# Fitting a minibinder to the strands and loops of an N-acetyltransferase domain

A protein surface that mixes tyrosine rings and aliphatic side chains with charges and exposed backbone poses an awkward problem. A binder has to cover the nonpolar parts without leaving polar groups stripped of water and short of a partner. Here the surface belongs to an N-acetyltransferase domain-containing protein, and the candidate partner is a helical minibinder of 74 residues. All structures and binding effects described here are inferred by computation, not observed.

Target sequence: MPDMLVRLYALPEGRASRLGTDVTIRRALAAERRTVVAWIEERFGSLWAGEAEAALSSTPTRIHIALCKGELSGFACHDVTALGFFGPTGVDEARRGRGIGEALLFESLSAMRAAGYAYAIIGGVGPADFYARAVGAVEIPDSTPGIYADMLSPDETGT

Starting binder sequence: SAFPIPDEAELDEEFARDLERLDIEALRAFLRVMQKILATPKIRKDPAFKRRLAVDARAFREQLERREREARRR

In silico complex, binder last:
Amino acid sequence: MPDMLVRLYALPEGRASRLGTDVTIRRALAAERRTVVAWIEERFGSLWAGEAEAALSSTPTRIHIALCKGELSGFACHDVTALGFFGPTGVDEARRGRGIGEALLFESLSAMRAAGYAYAIIGGVGPADFYARAVGAVEIPDSTPGIYADMLSPDETGT
Amino acid sequence: SAFPIPDEAELDEEFARDLERLDIEALRAFLRVMQKILATPKIRKDPAFKRRLAVDARAFREQLERREREARRR
Repeated sequence: MPDMLVRLYALPEGRASRLGTDVTIRRALAAERRTVVAWIEERFGSLWAGEAEAALSSTPTRIHIALCKGELSGFACHDVTALGFFGPTGVDEARRGRGIGEALLFESLSAMRAAGYAYAIIGGVGPADFYARAVGAVEIPDSTPGIYADMLSPDETGT
Repeated sequence: SAFPIPDEAELDEEFARDLERLDIEALRAFLRVMQKILATPKIRKDPAFKRRLAVDARAFREQLERREREARRR
């Protein structure tokens, strides 16, 4: 799965997302750390939970969450894997197909643009076509394993 | 082009702040990414992007070389 480059200076101003009024996207608060990390670990595993925990250690936090009727439904991190990177990101399987992933993406990239980044890297993308259409991301040829080369492996039973 | 490009002076100012934020490892990662995209034949179909990316890649290379020289003086 390739990495992709986003031109943050060329992001669309308004998002065309059609989230329902029952969905909120916001930065997670530091006080929500244990809840958010446990939720991510249960659904996506210990590697992403570790990155999310790092994202929660700064003020403002480097993680946005999606709440669906007050229930945690998705997340997206930035500047965790490395400076200028977007990810990890995930949406609860039961709540996919509602535009939550796109909204998390736009909020995270908008925050990176506001912080002064001209470019962002999206690492290890599954649906490259989605990122290309949503934010004009461009595939980076020959980009795996990239920054994850020789990464320490967590205990597989920790998922 | 699918995305408008801001004024060149505005991009240069914004980009200079980006260079100051990134550490050596991030500079290397972005430079490698930019070089890979510039080498792809498809880029010639978007000459404005190609030109801007080439300018930015040169700036990243110069900043990286500067920081690598500083690190070696220690």

Each design is made from the best one so far, the incumbent, and compared with it. Mutations always refer to the binder.

## Helix 2 over the strands, helix 1 against the loops

The first design, F30->I, comes out behind the starting binder in the prediction. From helix 2, the binder's F30 lies against target strand residues L5, Y119, A120 and I121, and loop residue G84. Isoleucine keeps no lasting contact with any of them. It is hydrophobic too, but shorter and branched near the backbone, so it probably cannot reach the surface that the ring covers. A new contact between the binder's F49 and target V138 does not make up the difference.

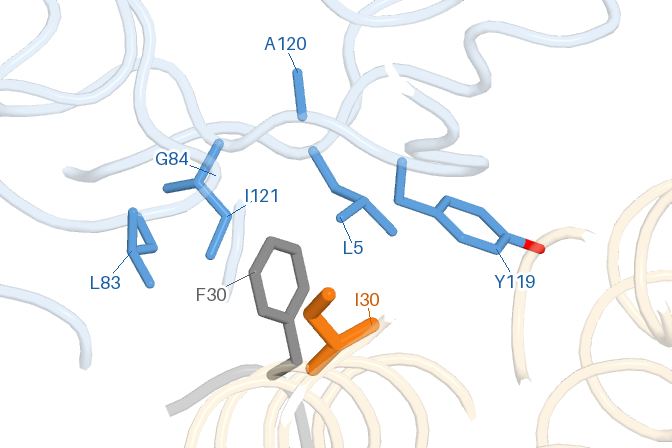
F30->I near target L5, G84, Y119, A120 and I121, with the old side chain in gray, the new one in orange and target residues in blue. The close-ups each come from a single predicted structure, whose polar contacts are dashed; the text counts only contacts that most of the models share.

E14->M, in helix 1, is predicted to be very helpful. The glutamate only grazes target Y9, R113 and G116, whereas methionine settles against Y9, R113 and A118. A flexible, uncharged chain plausibly suits a site made of a ring, a methyl group and an arginine's aliphatic stem. Elsewhere, the binder's A26, V33 and I37 pick up target L83, I121 and I140 respectively, while its L22 leaves target Y117. This design becomes the incumbent.

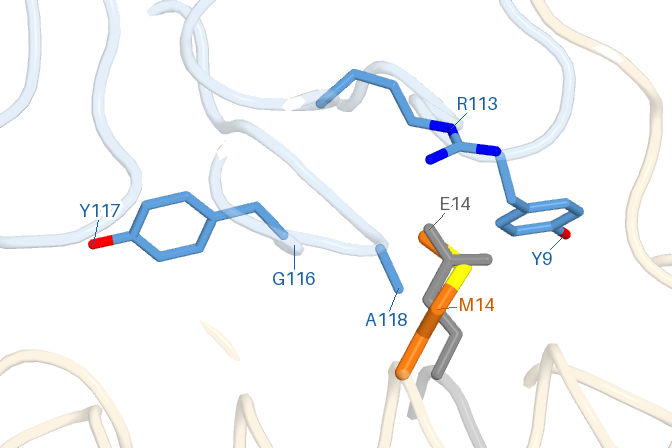
E14->M among target Y9, R113, G116, Y117 and A118.

## The N-terminal loop and helix 4

The double mutant P6->N/F49->Y is less likely to bind, by the model. In the binder's N-terminal loop, P6 rests on target Y9, and asparagine fails to hold that contact. In helix 4, tyrosine lies against target R7 just as phenylalanine does. The binder's F3 also loses target S110. Loosening of the loop seems the likelier cause, but the two mutations are not tested separately, and neither is kept.

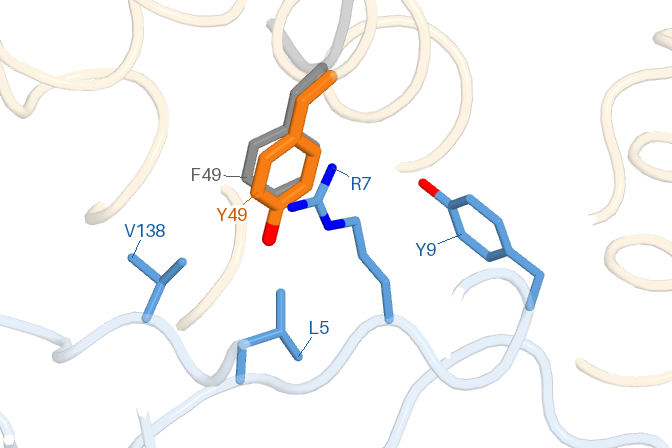
F49->Y beside target L5, R7, Y9 and V138.

D56->V, also in helix 4, is predicted to be harmful. The aspartate both touches target Y119 and forms a hydrogen bond with it. Valine has no side-chain acceptor and hardly reaches the tyrosine. The binder's M34 loses Y119 too, although its F15 gains target Y9 and A118. The likely lesson is that this tyrosine needs a polar partner as well as cover for its ring, and the binder keeps D56.

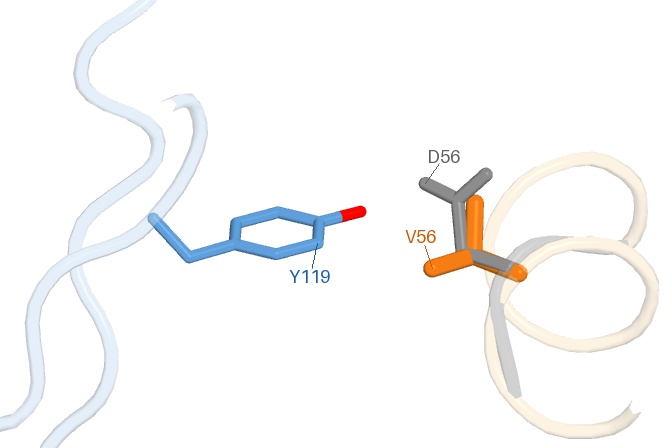
D56->V next to target Y119.

## Along the target's exposed backbone and strands

With D18->L, the design falls behind the incumbent in the prediction. From helix 1, D18 leans on target Y117 and hydrogen-bonds to the backbone of target A118. Leucine preserves the ring contact but cannot make the bond, which may leave a backbone group covered and unsatisfied. Helix 2 is affected as well: the binder's A26, A29 and F30 lose target L83, F85 and A120 respectively.

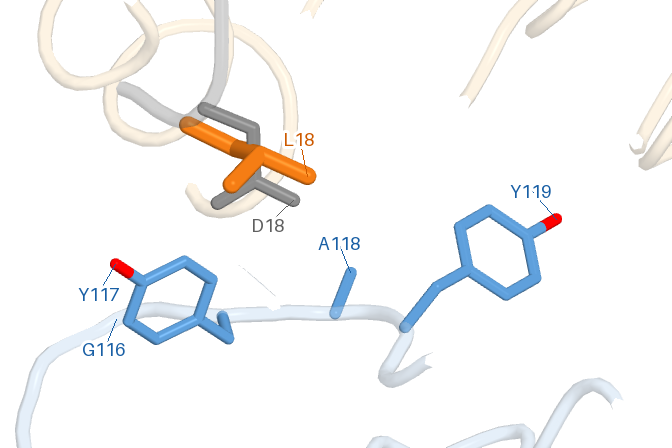
D18->L alongside target G116, Y117, A118 and Y119.

K36->R/I37->V, a conservative pair in helix 2, is predicted to be harmless but no improvement. Arginine reproduces the lysine's contact with target I140 and its hydrogen bond to the backbone of target D142. Valine holds target L5 and V138 but gives up I140, while the binder's L53 gains target L5. Most of the chemistry survives, which fits the level result, and the incumbent stands.

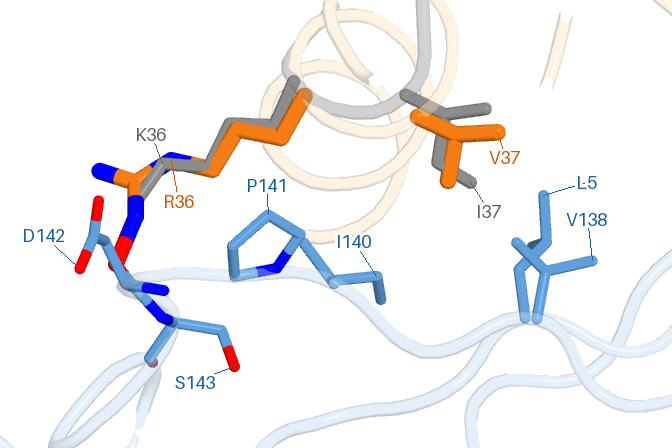
K36->R/I37->V with target L5, V138, I140, P141 and D142.

F30->I, now made in the binder carrying M14, comes out far behind in the prediction. Where phenylalanine spans target G84, Y119, A120 and I121, isoleucine merely brushes I121. The binder's nearby A26 and A29 also come away from target L83 and F85. The same mutation has now lost in two backgrounds, suggesting that the ring's size and shape help seat this stretch of helix 2.

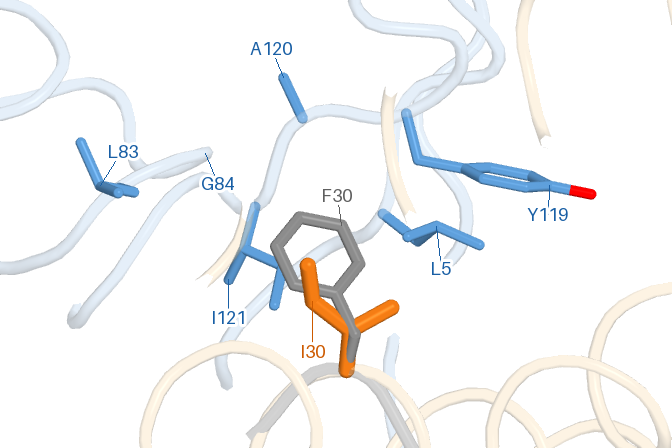
F30->I with target L83, G84, Y119, A120 and I121.

## Helix 1 and the turn into helix 2

D23->I makes the binder less likely to bind, by the model. This position lies in the loop between helices 1 and 2, and either side chain only skims target L83, so the added hydrocarbon buys no real packing. The binder shifts on the target: its F3 loses target S110 and R113, its P6 loses target Y9, and its R52 meets Y9 instead. The local contacts do not explain the shift, though a β-branched residue might disturb the turn. D23 stays.

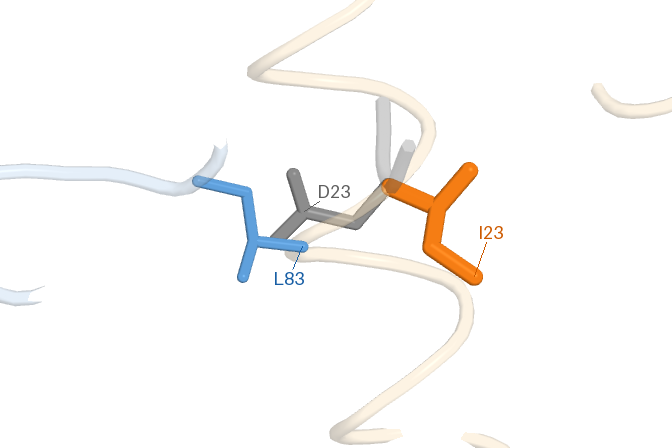
D23->I near target L83.

R21->I finishes level with the incumbent in the prediction. At the end of helix 1, arginine hydrogen-bonds to the backbone of target A115 and lies along target Y117. Isoleucine gives up the bond and sits against target G116 and Y117. The binder's L22 regains Y117, while its M14 loses target R113. Gains and losses appear to cancel, and the mutation is not carried forward.

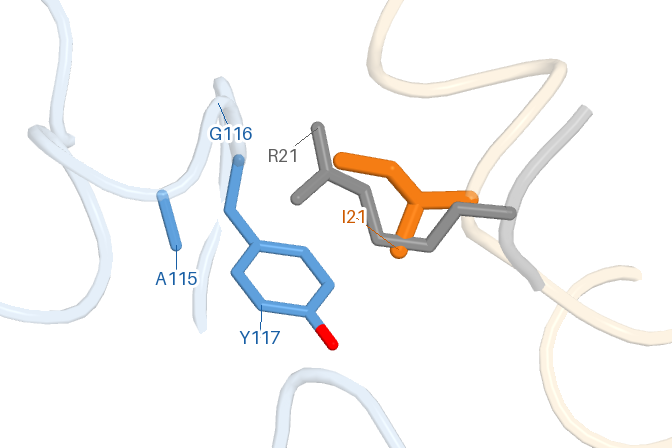
R21->I beside target A115, G116 and Y117.

R21->L is also predicted to be harmless, again without benefit. Leucine makes the same trade, losing the bond to target A115 and covering G116 and Y117, while the binder's L22 and D23 gain target Y117 and L83 respectively. All three side chains at position 21 contact Y117, so covering that ring may matter more than the charge. The incumbent retains R21.

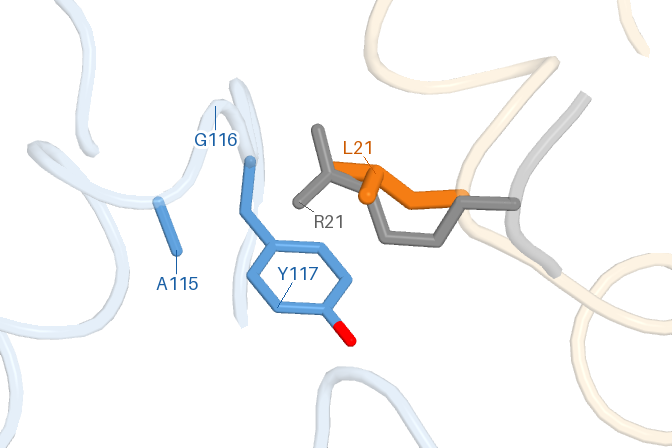
R21->L beside target A115, G116 and Y117.

D18->Q comes out ahead in the prediction. Glutamine keeps the aspartate's contact with target Y117 and the hydrogen bond to the A118 backbone, then adds packing against target Y119 and a bond to its backbone. The binder's R21 also gains a hydrogen bond to target Y117. Glutamine is a methylene longer, and its amide can both donate and accept, which suits exposed backbone. Set beside the leucine result, this suggests that position 18 rewards hydrogen bonding. Q18 joins M14 in the new incumbent.

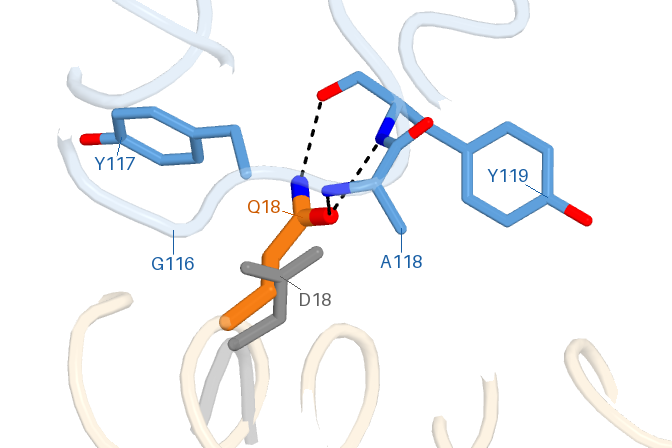
D18->Q alongside target G116, Y117, A118 and Y119.

## The contact faces of helices 1 and 2

E25->L/V33->A, both in helix 2, yields a design more likely to bind, by the model. E25 has no stable partner on the target, whereas leucine reaches target I147. Alanine at 33 keeps target I140 but drops the valine's contacts with L5 and I121. Meanwhile the binder's F30 adds target F85, and its K36 exchanges contact with target I140 and a bond to the D142 backbone for a salt bridge with D142. The gain could come from the new nonpolar contact, from a smaller residue letting the helix settle, or from both. The two mutations are carried forward together.

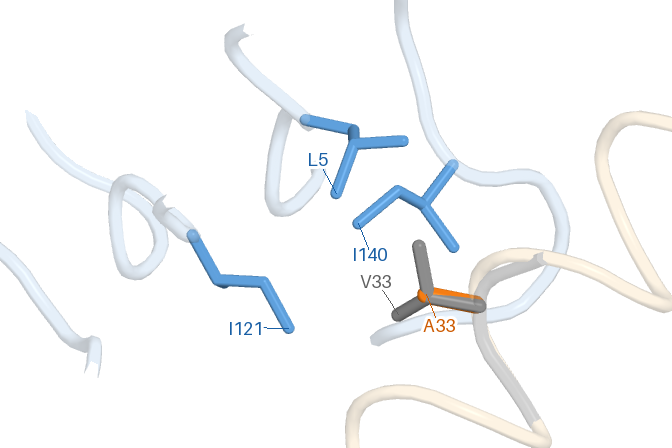
V33->A near target L5, I121 and I140.

M14->Y/L22->K is predicted to be very harmful. Tyrosine abandons the methionine's packing against target Y9, R113 and A118, instead touching G116 and hydrogen-bonding to the R113 backbone. In the binder's loop, L22 rests on target L83 in the incumbent, and lysine finds nothing to hold. The binder's F3 also loses target S110. A rigid ring may fit poorly where methionine can bend, and a charge is a poor match for a leucine surface, but the blame cannot be divided.

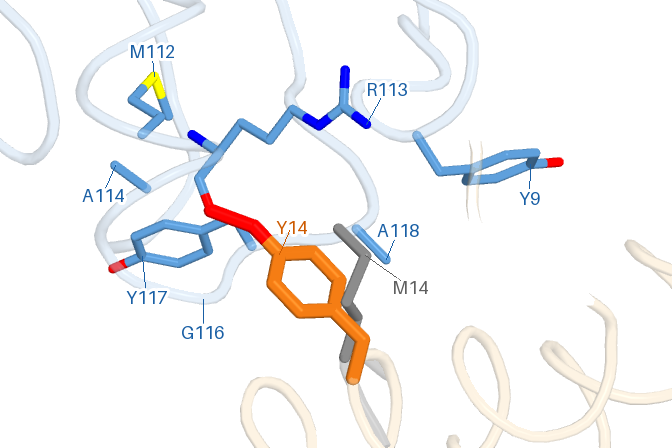
M14->Y among target Y9, R113, G116, Y117 and A118.

F30->D/I37->E leaves the binder far less likely to bind, by the model. In the incumbent, F30 covers target L5, G84, F85, Y119, A120 and I121, and I37 covers target L5, V138 and I140. The variant cannot be placed reliably on the target, so there are no new contacts to interpret. Presumably two carboxylates cost too much to desolvate against this largely nonpolar patch, though neither is tested alone.

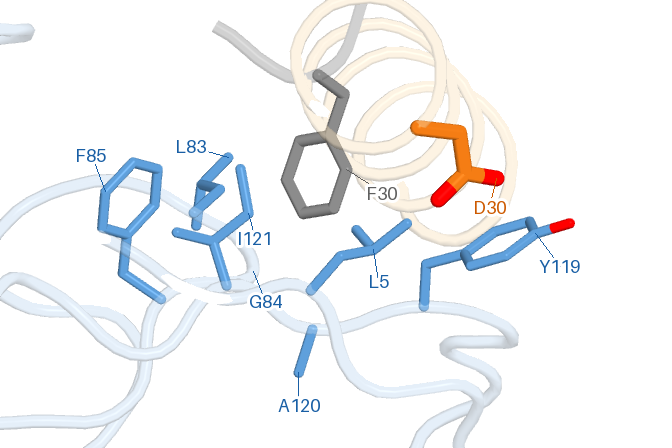
F30->D, with the variant laid onto the incumbent's pose, near target L5, G84, F85, Y119, A120 and I121.

K36->S makes essentially no difference to the prediction. Lysine touches target P141 and forms the salt bridge with target D142, while serine keeps only P141. Ion pairs that compete with water often contribute little overall, and that may be the case here. It also argues against this bridge being the main source of the earlier gain in helix 2. The incumbent keeps K36.

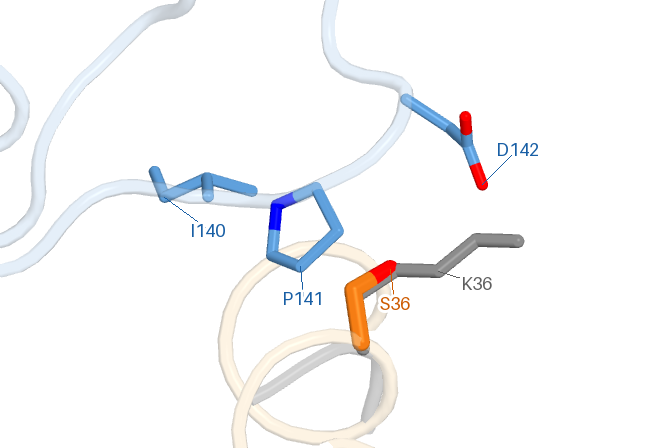
K36->S beside target I140, P141 and D142.

F15->V, in helix 1, is predicted to be helpful. Phenylalanine lies against target Y119, whereas valine makes only glancing contact with A118 and Y119. A backbone hydrogen bond between the binder's P4 and target R113 disappears too, so the contacts do not explain the improvement. A smaller residue might ease crowding around Y119, but that is conjecture. V15 is kept.

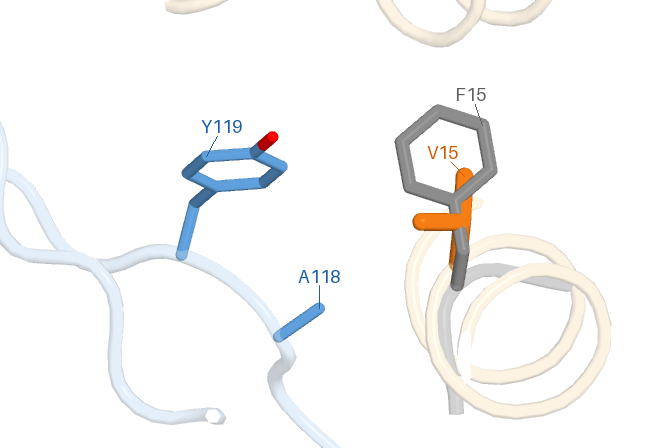
F15->V near target A118 and Y119.

## The whole interface

The best design overall carries E14->M/F15->V/D18->Q/E25->L/V33->A. It comes out far ahead of the starting binder in the prediction, and its interface is modelled with confidence.

Final binder sequence: SAFPIPDEAELDEMVARQLERLDILALRAFLRAMQKILATPKIRKDPAFKRRLAVDARAFREQLERREREARRR

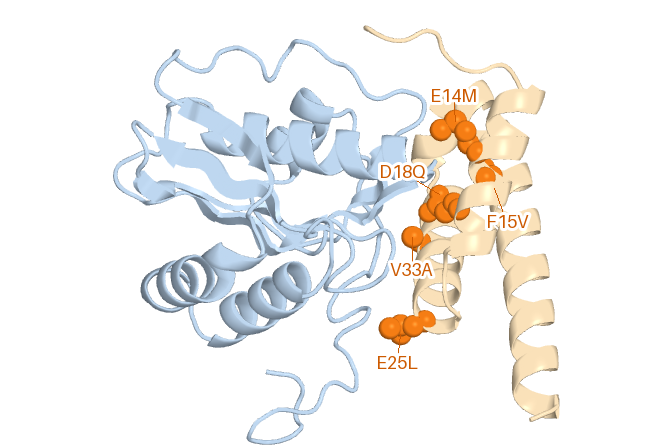
The whole final complex, with the target in pale blue, the binder in pale orange and the side chains that differ from the start as orange spheres.

The predictions favor a nonpolar center on the binder's helix 2. Phenylalanine at 30 spreads over the target surface around F85, Y119 and I121, and an aliphatic residue at 37 covers target L5 and V138. Leucine at 25, reaching target I147, and alanine at 33 are favored as a pair. On helix 1, the preferences are methionine at 14 against target Y9 and A118, and valine over phenylalanine at 15.

Polar side chains are favored where they meet particular target groups: glutamine at binder position 18 for the backbone of A118 and Y119, and aspartate at 56 for Y119. Binder positions 21 and 36 are more forgiving, and can lose their polar interactions at little predicted cost.

The predictions argue against trading the ring at binder position 30 for isoleucine, and against aliphatic replacements at 18, 56 or loop position 23. On the less specific evidence of paired mutations, they also disfavor acids at 30 and 37, tyrosine at 14 with lysine at 22, and asparagine at 6 with tyrosine at 49. In these models, added hydrocarbon is most useful where it reaches uncovered nonpolar surface and leaves the hydrogen bonds around target A118 and Y119 intact.